A minibinder against a bacterial helix-turn-helix transcriptional protein

The binder covers a mostly helical surface of a bacterial helix-turn-helix transcriptional protein. An acidic stretch of helix leads into aliphatic and aromatic side chains, followed by a loop with exposed backbone and another helix, beside which lies the acidic end of the chain.

Target sequence: MKAQIIEKNGHPEFAVIPYEDYQHFLELLEDEADARTVAEFHEAYIAGREFLVPDEIVRRELTGESPIKLWREHRGLTQQELANRARISKPYLSQIETGKRQGTVETLAAIARSLEIPLDVLTD

Starting binder, 67 residues: QYVLRPVAFFYDPETGEPTRVPLDGSSPLSEIARRVARAVERTGRPRNVETDEGIILVALSRRRERR

All structures and outcomes here are computed, and none has been tested by experiment. Each step makes an edit to the incumbent, the best binder so far, and is judged against it.

With L57Y, predicted affinity decreases relative to the incumbent. Binder L57, on strand 4, rests against target V38 and F41, and tyrosine keeps both while reaching target T37. Its larger, polar-tipped ring may suit this nonpolar patch less well. Leucine stays.

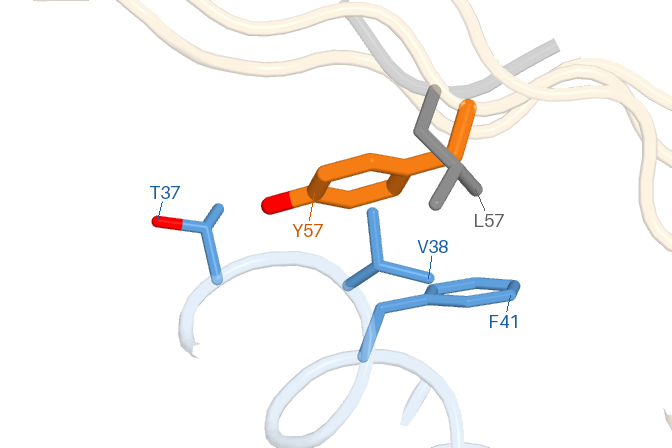
L57Y, with the old side chain gray, the new one orange, and target T37, V38 and F41 blue. The close-ups each come from a single predicted structure, whose polar contacts are dashed; the discussion ignores those that don't recur across predictions.

Once I32H is made, the binder is expected to grip about as tightly as the incumbent. On helix 1, isoleucine only grazes target D55, whereas histidine hydrogen-bonds to it. The bond may merely replace those both groups make with water, and the edit is set aside.

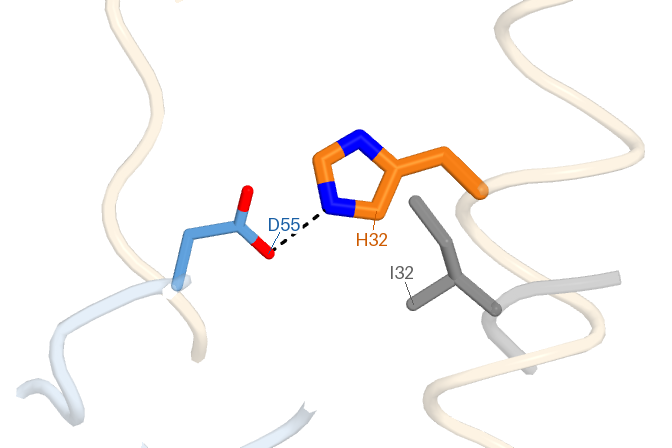
I32H beside target D55.

The prediction for A39L is affinity-enhancing. Alanine on helix 1 meets only target L62, while leucine spans V58, E61 and L62, plausibly burying more nonpolar surface between the helices. This variant becomes the incumbent.

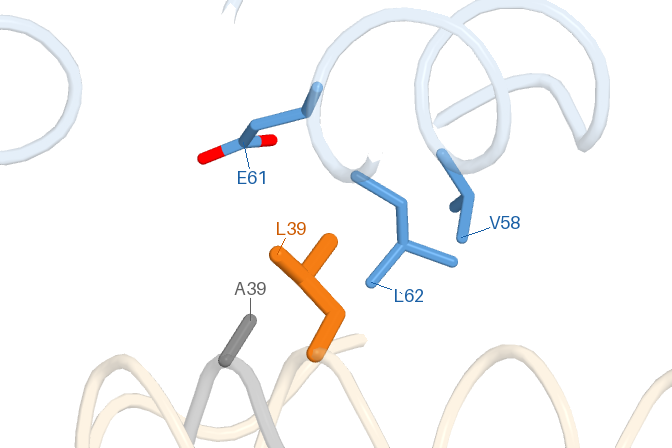
A39L with target V58, E61 and L62.

The computed binding call for R62T is no change. Either side chain on strand 4 just brushes target E30. Binder S61 loses a hydrogen bond to target D34, and binder R63 a salt bridge to target D31, at no evident cost. Arginine remains.

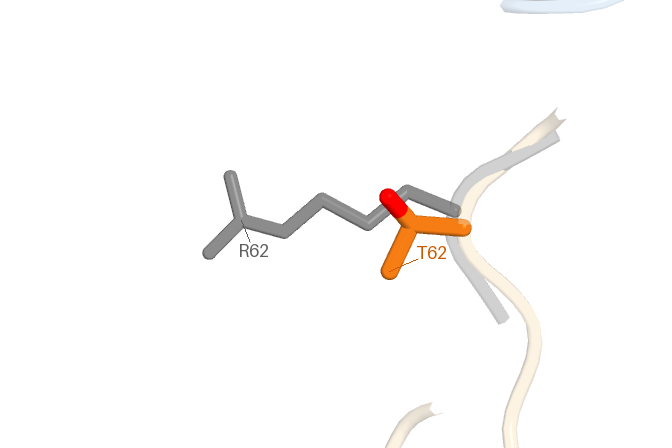
R62T, with no target residue near enough to draw.

For N48L, binding is expected to fall. Asparagine on strand 3 lies against target F41 and hydrogen-bonds to target E50. Leucine preserves the backbone hydrogen bond with target V53, but trades the other contacts for target Y45 and L52. Binder Y11 also loses contact with target F41 and Y45, and binder P13 with Y45. Both the missing bond and the disturbed neighbors may contribute, and asparagine is kept.

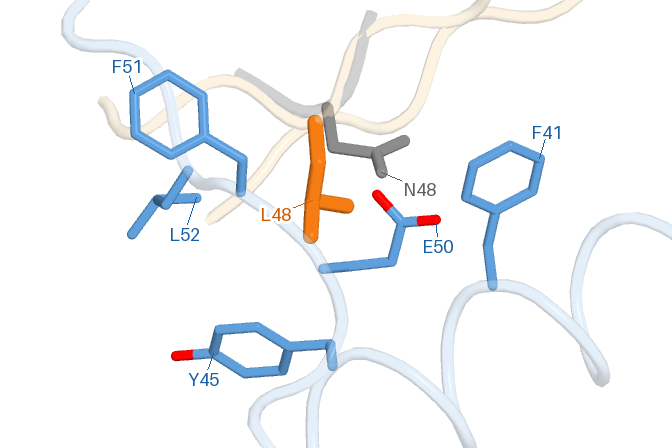
N48L among target F41, Y45, E50, F51 and L52.

When R66H is introduced, the modelled complex is about as tight as before. This loop arginine near the binder's end scarcely reaches target E27, and histidine makes no lasting contact, so there seems little to lose. The incumbent stands.

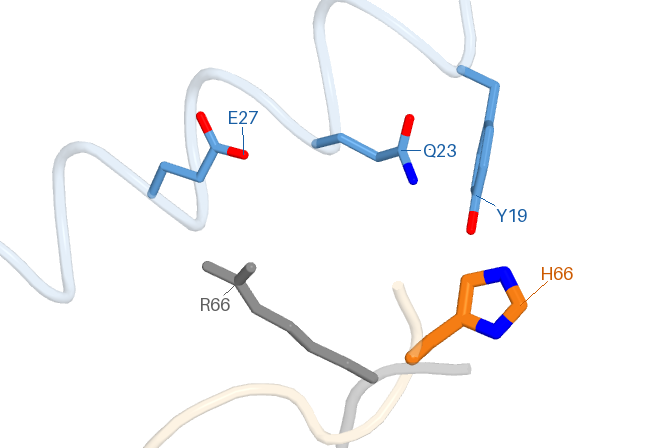
R66H with target Y19, Q23 and E27.

Variant V7N matches the incumbent in predicted affinity. On strand 1, a glancing contact with target D34 becomes a hydrogen bond, but binder S61 loses its bond to the same aspartate. The exchange may cancel out, and valine stays.

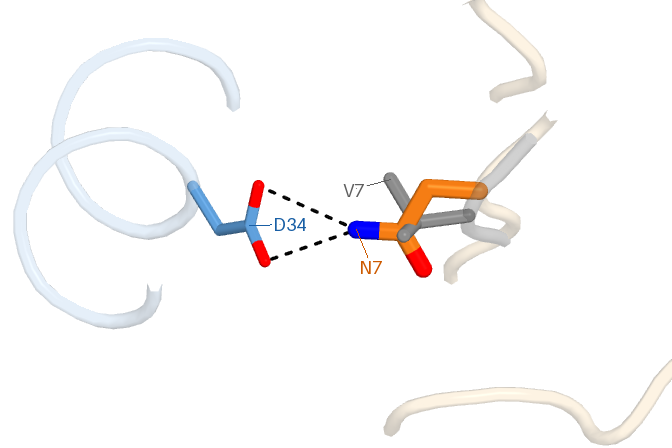
V7N beside target D34.

Once R35M is made, the predicted grip loosens. Arginine on helix 1 forms a salt bridge with target D55 and leans on target R59 and L62. Methionine removes the like-charge pairing with R59 and adds contact with target V58, but gives up the bridge, which appears to be worth more. The edit is dropped.

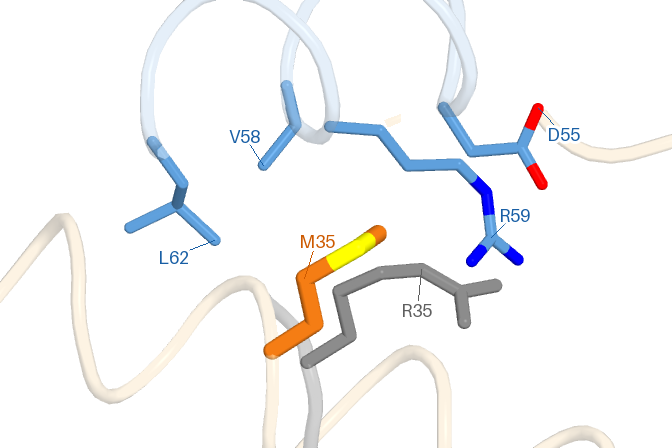
R35M with target D55, V58, R59 and L62.

R63I is predicted to be affinity-neutral. The strand 4 arginine forms salt bridges with target E30, D31 and D34, while isoleucine has no persistent partner. The contacts do not readily explain this tolerance, although exposed ion pairs often yield little net energy in water. Arginine is retained.

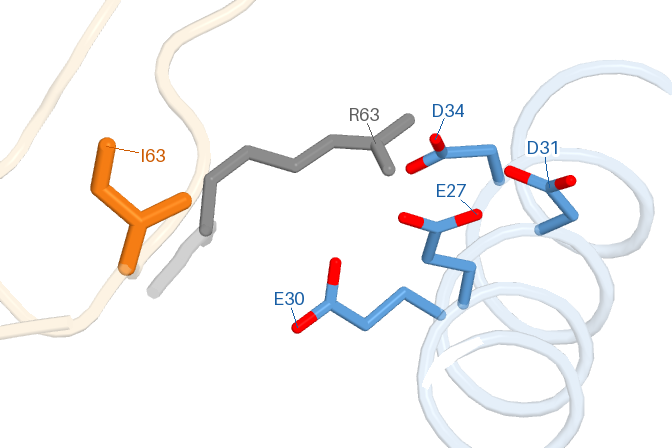
R63I with target E27, E30, D31 and D34.

For L39W, the computed call is no change in binding. Tryptophan leaves leucine's site on target V58, E61 and L62 and only skims target D120. In the shifted pose, binder R35 loses its salt bridge to target D55, while binder E50 gains a backbone hydrogen bond to D55 and binder V49 meets target V58. These contacts may compensate for the vacated site. Leucine stays.

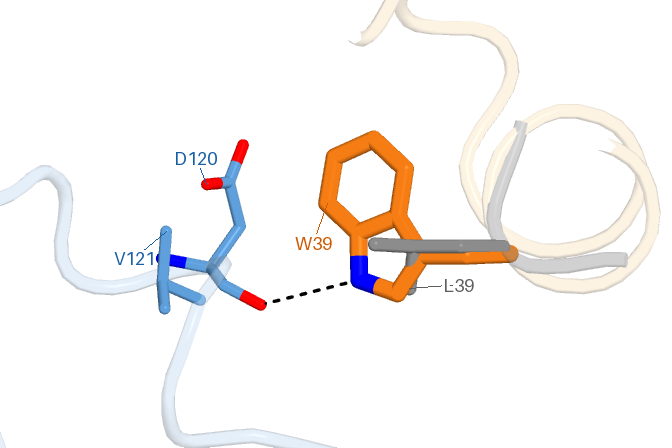
L39W with target D120 and V121, the old binder laid onto the new pose.

With R45Y, the expectation is that binding falls. The loop arginine pairs with the charges of target E61 and D124 and lies against target V121. Tyrosine holds no steady contact, suggesting that this acidic corner needs a flexible, positive side chain. The incumbent is unchanged.

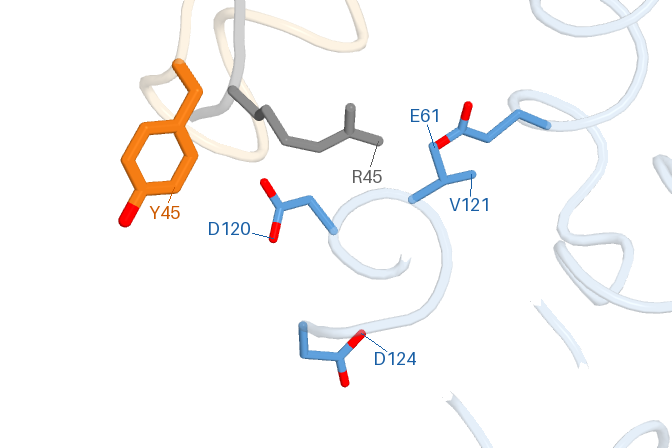
R45Y with target E61, D120, V121 and D124.

When A59F is introduced, the modelled complex is tighter. Alanine on strand 4 has no stable contact, whereas phenylalanine lies across target D34, T37 and V38. The ring probably covers helix surface that a methyl group cannot reach. The edit joins A39L in the incumbent.

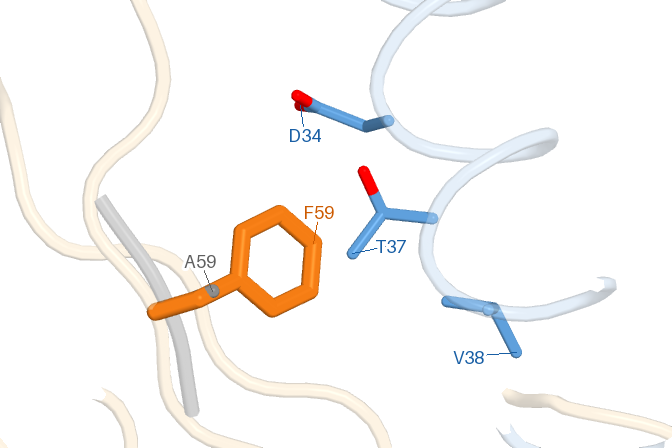
A59F with target D34, T37 and V38.

With V36A, predicted affinity increases over the incumbent. Valine on helix 1 sits against target V58, which alanine hardly reaches. Elsewhere on that helix, binder I32, R38 and T43 gain contact with target D55, L62 and D124 respectively, while binder R42 loses its hold on L62. The smaller side chain may let the helix settle more favorably, and it is carried forward.

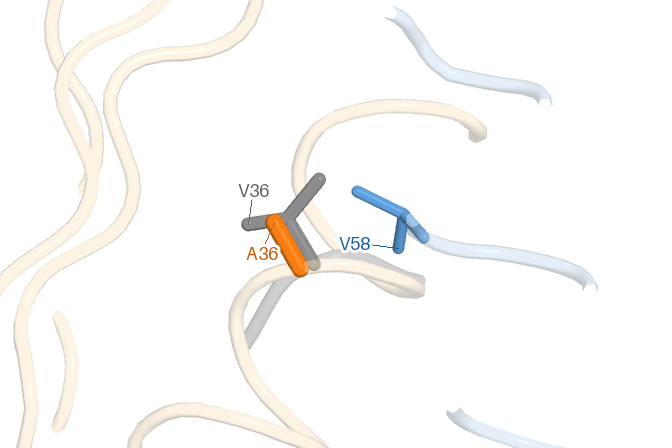
V36A beside target V58.

Once F9Y is made, the expected grip is about the same as the incumbent's. Both rings on strand 1 cover target D34 and V38, and tyrosine adds a hydrogen bond to D34. The cost of shedding water may offset that bond. Phenylalanine remains.

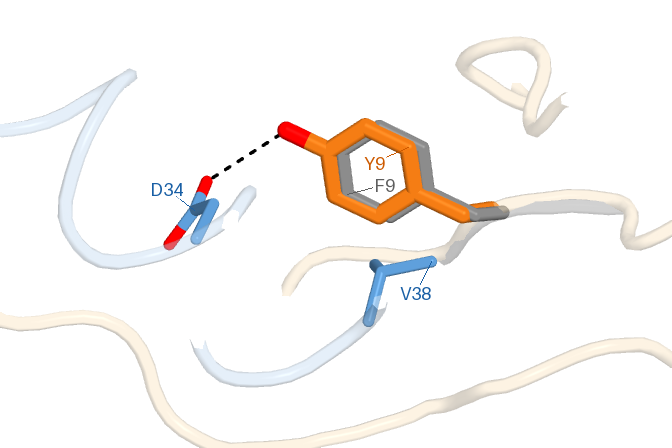
F9Y with target D34 and V38.

The prediction for R62K is affinity-neutral. Lysine keeps the charge and the marginal contact with target E30. As with threonine, the result suggests that this position contributes little, and the edit is not adopted.

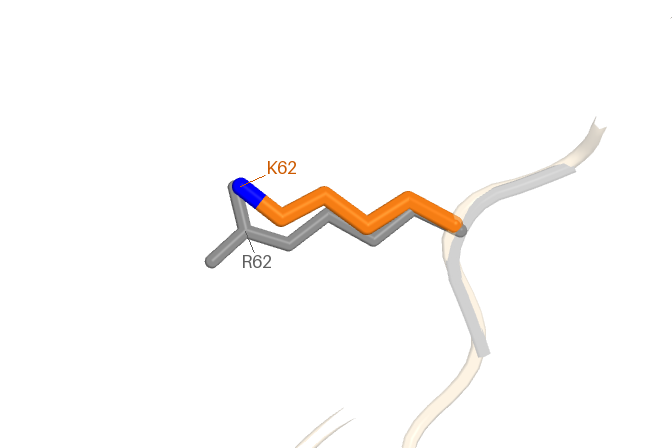
R62K, with no target residue close enough to show.

The computed binding call for Y11L is a loss. Tyrosine on strand 1 nestles among target F41, H42 and Y45 and hydrogen-bonds to H42. Leucine touches only target V38 and F41. A new bond from the backbone of binder G16 to target H42 apparently cannot replace the ring and its hydroxyl, so tyrosine stays.

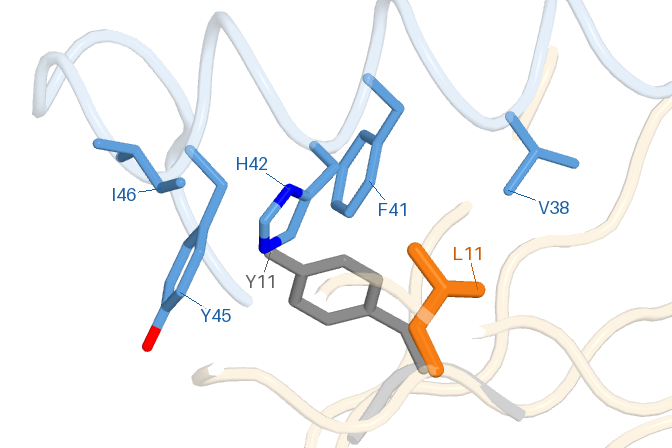
Y11L among target V38, F41, H42, Y45 and I46.

The best design of the series carries V36A/A39L/A59F and is predicted to bind far better than the start.

Final sequence: QYVLRPVAFFYDPETGEPTRVPLDGSSPLSEIARRAARLVERTGRPRNVETDEGIILVFLSRRRERR

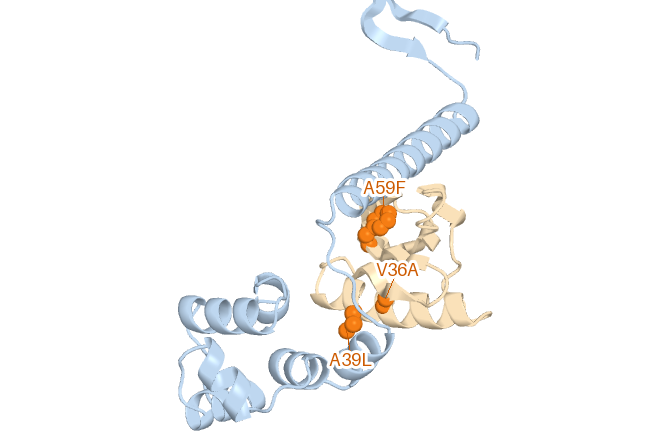
The whole final complex, with the target pale blue, the binder pale orange and the side chains of V36A/A39L/A59F as orange spheres.

The predictions favor a binder that covers the target helix from D34 to Y45 with well-fitted side chains: phenylalanine at binder position 59, leucine rather than tyrosine at 57, and tyrosine rather than leucine at 11. Along the target loop, they favor backbone pairing with V53 and an asparagine at binder position 48 that can bond to target E50. Facing target V58 and L62, the preferred combination is a small residue at binder position 36 and leucine at 39, where tryptophan shifts the pose without benefit.

Charge matters selectively. The predictions favor arginine at binder positions 35 and 45, the first facing target D55 and the second E61 and D124, and argue against neutral replacements there. Binder positions 62, 63 and 66 tolerate the substitutions tried, and new hydrogen bonds to target aspartates from positions 7, 9 and 32 bring no predicted gain.